Client: The target is a YdhG-like domain-containing protein.

Target sequence: MKIRNLVDLFTILPEEEKIIVDVLRQIIIESLPEYCKEKISYNVPFFYGNKGICIIWPSTVPRGGIKKGVLLGFWYGHKLNDPDHFLSHGTNKQIFYKIYQTAEEIDENPIKKLLKEAIKLDSSFA

Starting minibinder: MDEERAREFLDDYSDWDDMTADEQMDFLENLFYAYEDAKYSPPDYDSFLQFTKEELPILEKLAEYYEEERRSGGRGRLARLRRQ

Folding the sequences together gives this model.
């Protein structure tokens, strides 16, 4: 299945994943400066500036590595200042992530804090 | 065979033929970063953007074209992965 845009994505997502994706997208859009963009990459929402910033992978889309919920991945998570250890990494060396099962789990404050760190890092890639 | 499988992957996971050359290179670079994270996962661990051992030749072919394009400054064979 090929997903070209958000309308296609939301058509196939179950309601609980739609809500999580919507909330995460809103937080990210509000936090990113105008030079950053969103596209569908790997059939999921991908946010980038000079390089990748973060990705939202609902479990309904194949190859996300999770069986349930929605993954929020920070593309250079290993370089972010994350003193509270908000992000998990498993065996990953670069892309660190948080997995949400419900929208009620989403705390926007640590996400916004990490997005500020990611934007600071991204500006250094220019 | 591996080139054909690479084209099918790009067609399934991107709008490859509608991308600019820069967008294509960004897509592949990001894919390789995700793969680098995934290749050390244990067999029972779900990892981000998984490829099976049987699918590794797809990544190797894409990496070959990516490196050729990068070294040549955009004059490599990446265009051969477009549908004709």
């Amino acid at each position: 299945m090929k997903i070209r845009n958000l309308v296609d994505l939301f058509t196939i997502l179950p309601e609980e994943e739609k809500i999580i994706v919507d909330v995460l997208r809103q937080i990210i859009i509000e936090s990113l400066p105008e030079y950053c963009k969103e596209k569908i990459s790997y059939n999921v929402p991908f946010f980038y500036g000079n390089k990748g910033i973060c990705i939202i992978w609902p479990s309904t889309v194949p190859r996300g590595g999770i069986k349930k919920g929605v993954l929020l991945g920070f593309w250079y998570g290993h370089k972010l200042n994350d003193p509270d250890h908000f992000l998990s990494h498993g065996t990953n060396k670069q892309i660190f992530y948080k997995i949400y099962q419900t929208a009620e789990e989403i705390d926007e404050n640590p996400i916004k804090k990490l997005l500020k760190e990611a934007i600071k890092l991204d500006s250094s890639f220019a | 065979m591996d080139e054909e499988r690479a084209r099918e992957f790009l067609d399934d996971y991107s709008d490859w033929d509608d991308m600019t050359a820069d967008e294509q290179m960004d897509f592949l670079e990001n894919l390789f970063y995700a793969y680098e994270d995934a290749k050390y996962s244990p067999p029972d661990y779900d990892s981000f953007l998984q490829f099976t051992k049987e699918e590794l030749p797809i990544l190797e072919k894409l990496a070959e074209y990516y490196e050729e394009e990068r070294r040549s400054g955009g004059r490599g064979r990446l265009a051969r992965l477009r549908r004709q």

Consultant: All structures and binding effects here are computed, so treat them as plausible estimates rather than measurements.

Client: What does Asp37Glu + Gln50Tyr do to the binder?

Consultant: Predicted binding is reduced, with no reliable placement on the target. Originally, Asp37 hydrogen-bonds to the backbone of target Lys93, Gln94 and Ile95, and Gln50's backbone to target Arg63. Glutamate may be too long for that loop, but either mutation could be responsible.

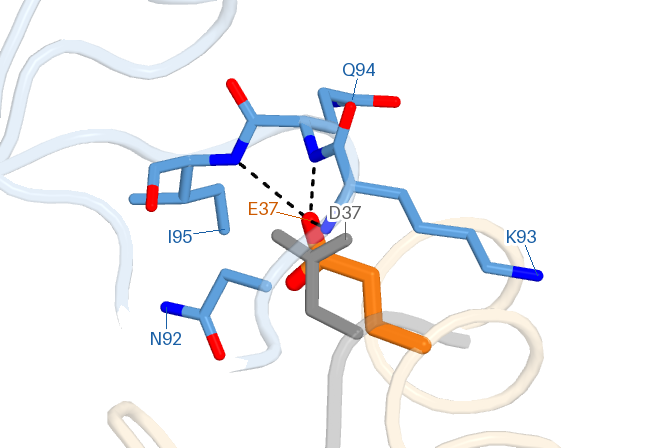
Asp37Glu beside target Asn92 to Ile95, with the old side chain gray, the new orange and the target blue. The close-ups each come from a single predicted structure, whose polar contacts are dashed; the discussion ignores those that don't recur across predictions.

Client: And Phe48Leu?

Consultant: This candidate is predicted to bind far more tightly and becomes the current lead. Leucine keeps phenylalanine's contacts with target Trp57, Leu71 and Ile95, drops Ile55 and Trp75, and adds Gly64. Binder Tyr33 gains hydrogen bonds to target Trp75 and Gln94, so a smaller hydrophobic residue may let the binder settle better.

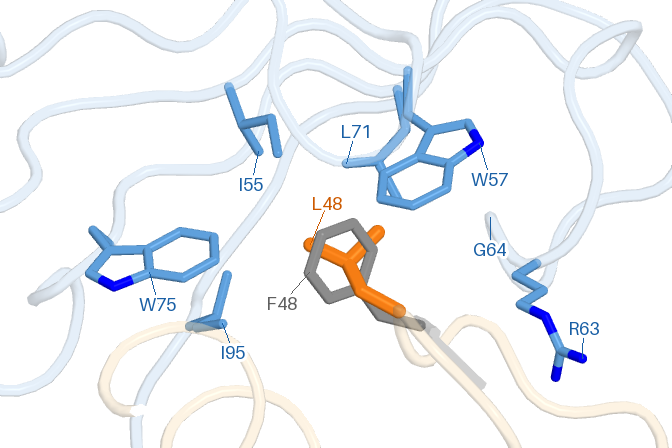
Phe48Leu among target Ile55, Trp57, Leu71, Trp75 and Ile95.

Client: What about Tyr13Leu + Asp26Phe?

Consultant: Predicted binding is improved, and both join the current lead. Leu13 loses tyrosine's hydrogen bond to target Arg63 but still rests against it and Tyr42. Where Asp26 has no lasting partner, Phe26 meets target Phe46, Tyr48 and Lys51. Covering that aromatic patch plausibly helps, though neither mutation appears alone.

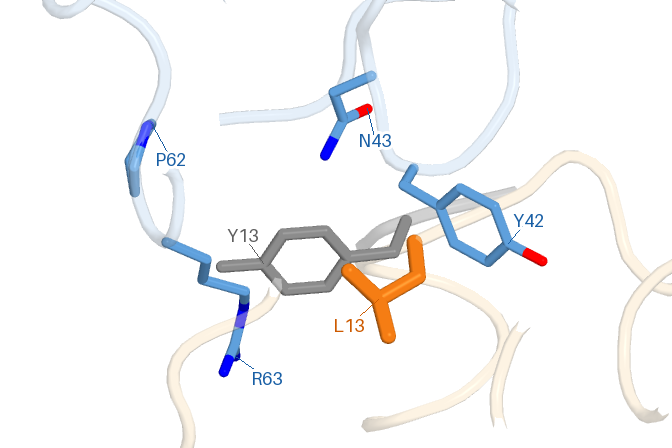
Tyr13Leu beside target Tyr42 and Arg63.

Client: How does Phe27Tyr + Phe51Glu fare?

Consultant: It is predicted to bind much more weakly, and its position is uncertain. Phe27 lies against target Tyr42, while Phe51 only grazes target Arg63. Burying a new hydroxyl could be costly, as could replacing a ring with a charge.

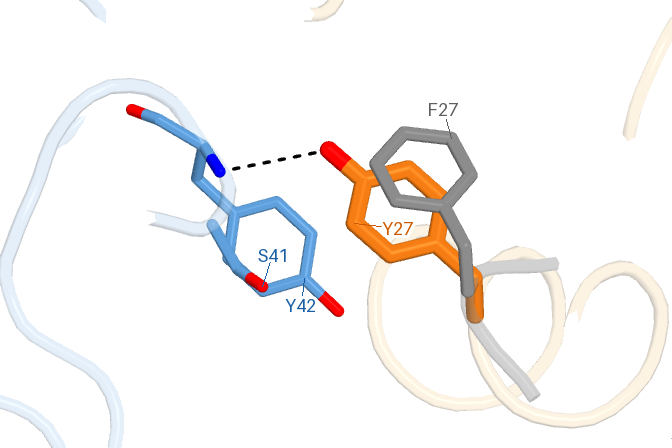
Phe27Tyr beside target Ser41 and Tyr42.

Client: And Asp37Gln + Tyr45Met?

Consultant: The pair is predicted to be deleterious. Gln37 keeps hydrogen bonds to target Lys93 and Gln94 but loses the one to Ile95. Met45 retains target Gly90 and gives up Thr91. A short carboxylate may suit that backbone better than a longer amide.

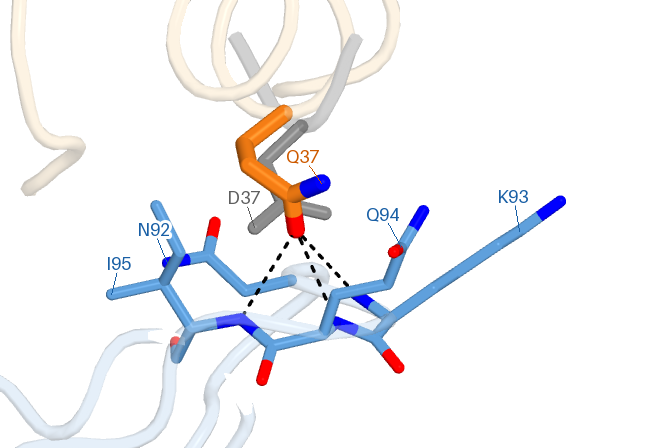
Asp37Gln beside target Asn92 to Ile95.

Client: What happens with Ser47Gly?

Consultant: Predicted binding is essentially unchanged, so serine stays. Its backbone hydrogen bond with target Gly65 disappears, but binder Tyr45 now touches that glycine, perhaps compensating.

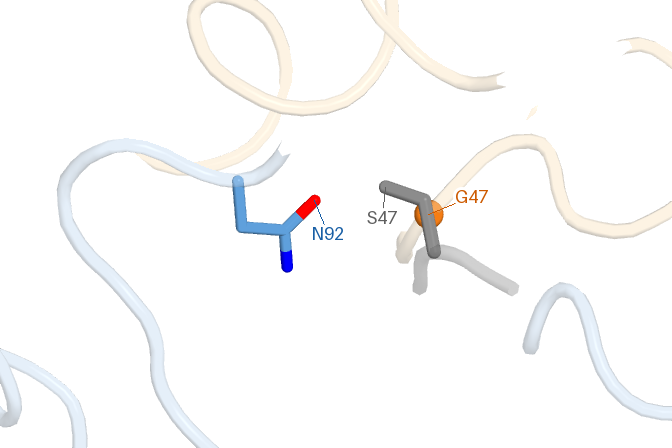
Ser47Gly near target Asn92.

Client: And Asn30Val?

Consultant: Predicted binding is sharply reduced. Asn30 sits against target Phe46 and Trp75 and hydrogen-bonds to the latter. Valine touches target Tyr42 and Trp75, but its side chain cannot make that bond, which probably matters. Binder Asp11 and Asp12 also lose salt bridges.

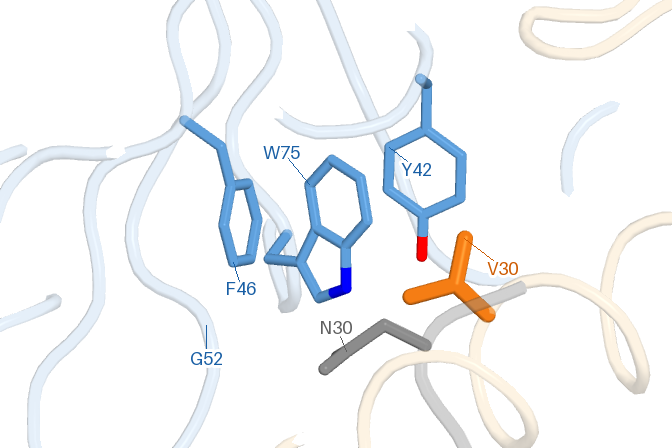
Asn30Val among target Tyr42, Phe46 and Trp75.

Client: What about Ser14Glu + Leu31Pro?

Consultant: This is predicted to be strongly deleterious, leaving no dependable bound arrangement. In the current lead, Ser14's backbone bonds to target Lys2, and Leu31 meets target Tyr42 through packing and a backbone hydrogen bond. Proline likely distorts the binder's second helix, although glutamate may contribute.

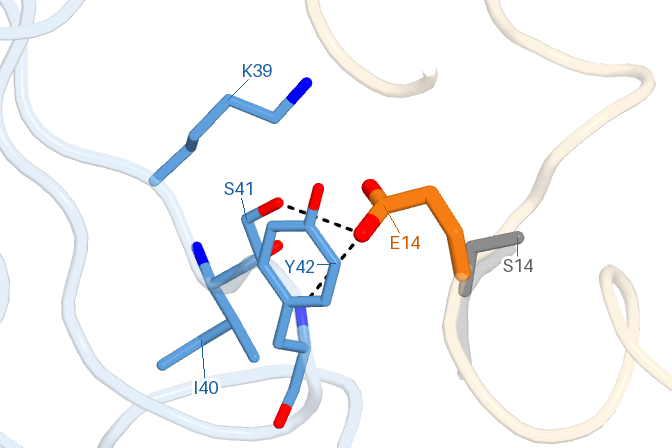
Ser14Glu near target Lys39 to Tyr42.

Client: How about Tyr45Arg?

Consultant: It is predicted to be neutral and is not kept. Tyrosine leans on target Gly90 and Thr91, whereas arginine merely brushes Gly65 and Thr91, suggesting that this packing is dispensable.

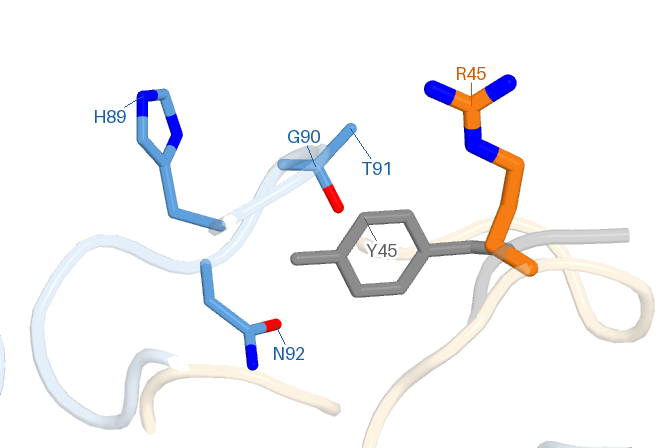
Tyr45Arg near target His89 to Asn92.

Client: And Asn30Leu + Gln50Glu?

Consultant: The candidate is predicted to bind far more weakly. Leu30 still touches target Phe46 and Trp75 and adds Tyr42, but lacks the hydrogen bond. Glu50 keeps its backbone bonds to target Arg63 while losing the packing there. Together with Asn30Val, this suggests that hydrophobic contact cannot replace asparagine's amide.

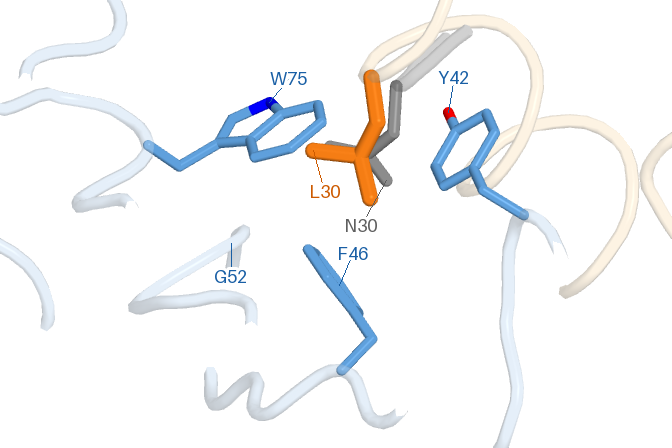
Asn30Leu among target Tyr42, Phe46 and Trp75.

Client: What does Tyr45Leu + Glu55Tyr do?

Consultant: Predicted binding is greatly reduced, and no convincing complex emerges. The mutations remove Tyr45's ring from beside target Gly90 and Thr91, and Glu55's salt bridge to target Arg63. Since position 45 tolerates arginine, the lost charge is the likelier cause.

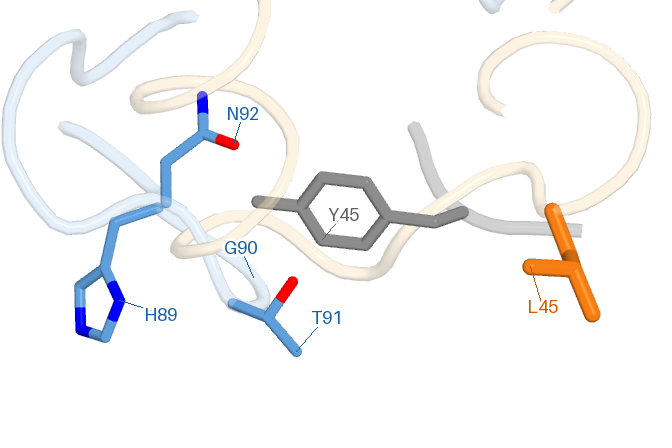
Tyr45Leu, overlaid on the earlier pose, near target His89 to Asn92.

Client: And Phe27Tyr + Leu31Val?

Consultant: It is predicted to bind much more weakly, with no trustworthy placement. Both original residues press against target Tyr42. An added hydroxyl and a shorter, beta-branched side chain less suited to helices could each spoil that fit.

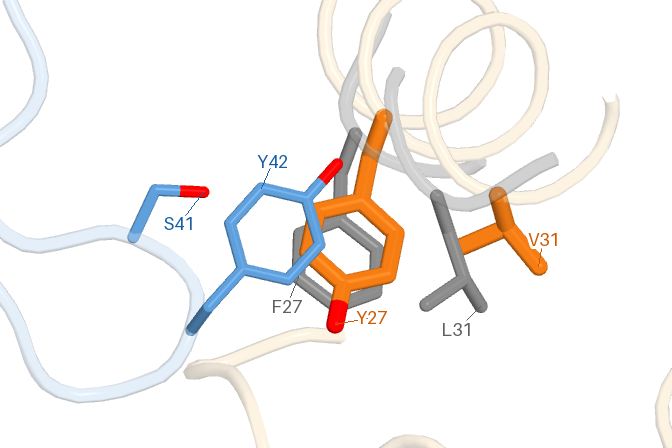
Phe27Tyr + Leu31Val beside target Ser41 and Tyr42.

Client: What about Tyr33Asp + Leu49Met?

Consultant: The pair is predicted to be beneficial and enters the current lead. Asp33 gives up tyrosine's contacts with target Tyr76 and Ile95, but forms side-chain hydrogen bonds to Trp75 and Gln94. Met49 keeps target Trp57, losing Tyr42 and a backbone bond with Arg63, while binder Leu48 gains one with target Gly65. The new bonds may outweigh the losses, though credit cannot be divided.

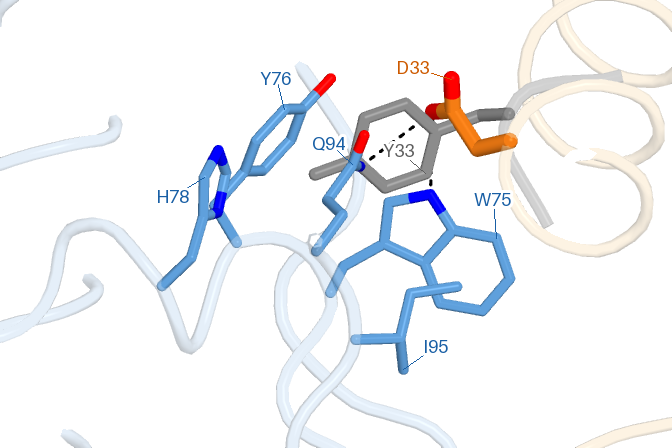
Tyr33Asp among target Trp75, Tyr76, Gln94 and Ile95.

Client: How does Asp37His + Pro42Tyr fare?

Consultant: Predicted binding is severely reduced. Asp37 grips the target's Asn92 to Ile95 loop and binder Pro42 touches target Thr91, but neither replacement holds any lasting contact. The larger rings may not fit along this loop.

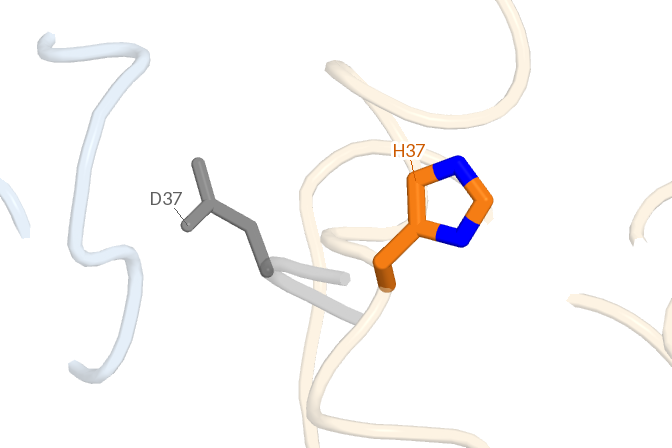
Asp37His, with the old binder overlaid on the new pose and no target residue close enough to draw.

Client: And Phe9Asp + Leu31His?

Consultant: It is predicted to be highly deleterious, with an uncertain bound position. Phe9 hardly reaches target Arg63, so aspartate might instead disturb the binder's own fold. Histidine puts a polar ring where leucine meets target Tyr42, which could also hurt.

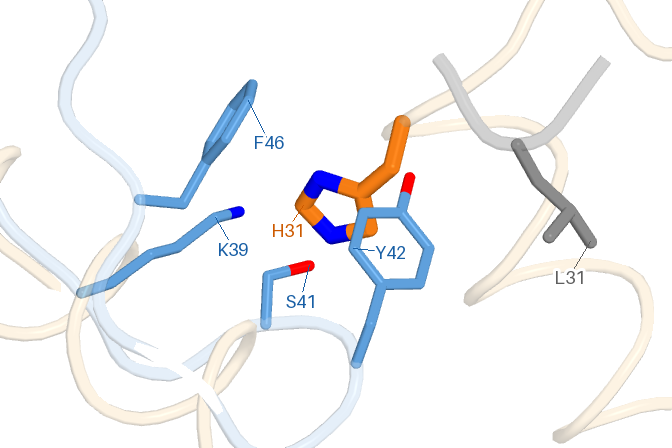
Leu31His, overlaid on the earlier pose, near target Lys39, Ser41, Tyr42 and Phe46.

Client: What happens with Asp12Gly + Phe27Val?

Consultant: The candidate is predicted to bind more weakly. Gly12 keeps the backbone bond to target Asn43 but loses the salt bridge to Arg63, and may loosen the binder's first helix. Val27 still contacts target Tyr42, presumably covering less of it.

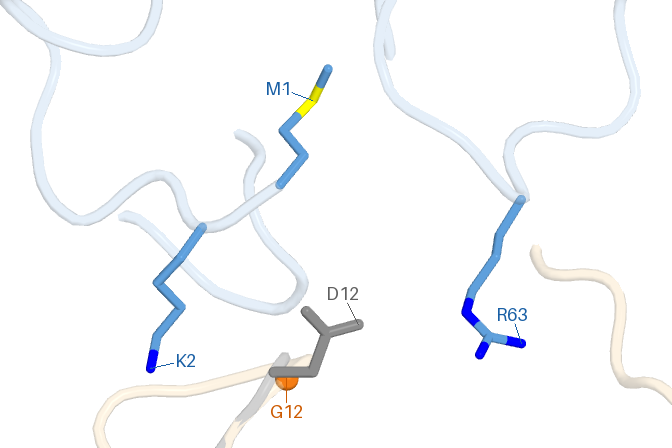
Asp12Gly near target Met1, Lys2 and Arg63.

Client: And Leu13Arg + Asp37Gly?

Consultant: Predicted binding is greatly reduced, and the binder cannot be placed reliably. Arginine brings positive charge where Leu13 touches target Arg63, and glycine removes the carboxylate holding the backbone of target Lys93 to Ile95. Either could explain it.

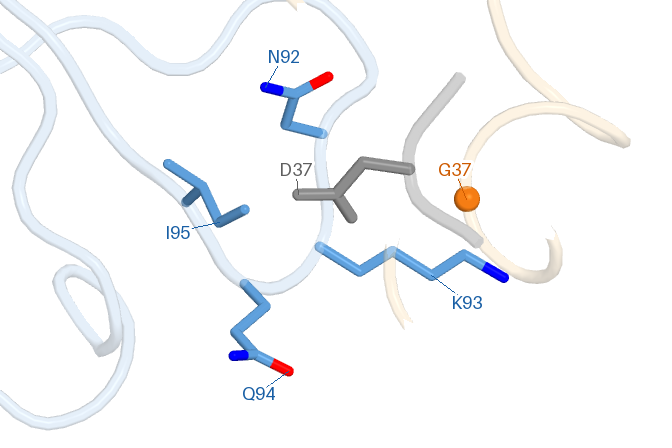
Asp37Gly, overlaid on the earlier pose, beside target Asn92 to Ile95.

Client: What about Leu13His?

Consultant: It is predicted to bind far more weakly. Histidine keeps the backbone bond with target Tyr42 and adds a hydrogen bond to Arg63, but loses leucine's packing against both. Binder Asp11 and Asp12 lose their salt bridges too. The new bond apparently cannot repay those losses.

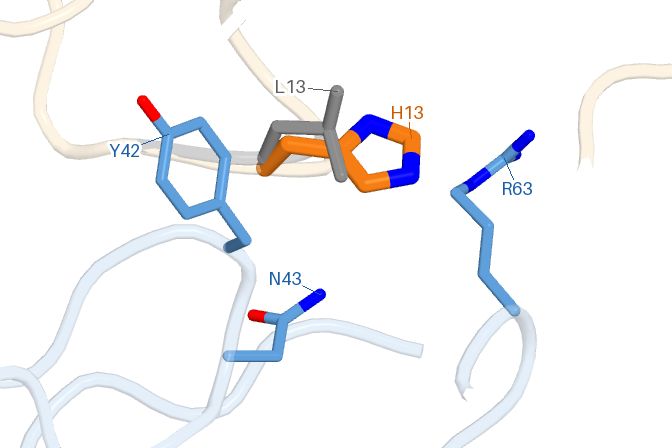
Leu13His beside target Tyr42, Asn43 and Arg63.

Client: Which design comes out best?

Consultant: The one carrying Tyr13Leu + Asp26Phe + Tyr33Asp + Phe48Leu + Leu49Met. It is predicted to bind far more tightly than the start, with a confidently modelled interface.

Final sequence: MDEERAREFLDDLSDWDDMTADEQMFFLENLFDAYEDAKYSPPDYDSLMQFTKEELPILEKLAEYYEEERRSGGRGRLARLRRQ

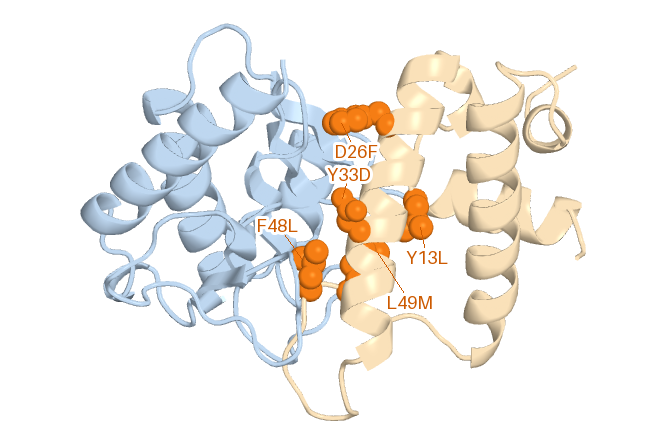
The final complex, with the target pale blue, the binder pale orange and mutated side chains as orange spheres.

Client: So what does this target want from a binder?

Consultant: The predictions favor leucine over phenylalanine at binder position 48, against target Trp57 and Ile95, which is the clearest single gain. They also favor nonpolar Leu13, Phe27 and Leu31 around target Tyr42. Phe26 on the aromatic patch, Asp33 and Met49 belong to beneficial pairs, so their individual worth is less certain.

Short polar side chains appear to anchor the rest: Asn30 bonds to target Trp75, and Asp37 to the backbone of target Lys93 to Ile95. Acidic binder residues 12 and 55 pair with target Arg63, while positions 45 and 47 show some tolerance.

The predictions argue against hydrophobic replacements at 30 and histidine at 13. On the evidence of paired mutations, they also discourage replacing Asp37 or Glu55, or putting polar, beta-branched or helix-breaking residues at 27 and 31.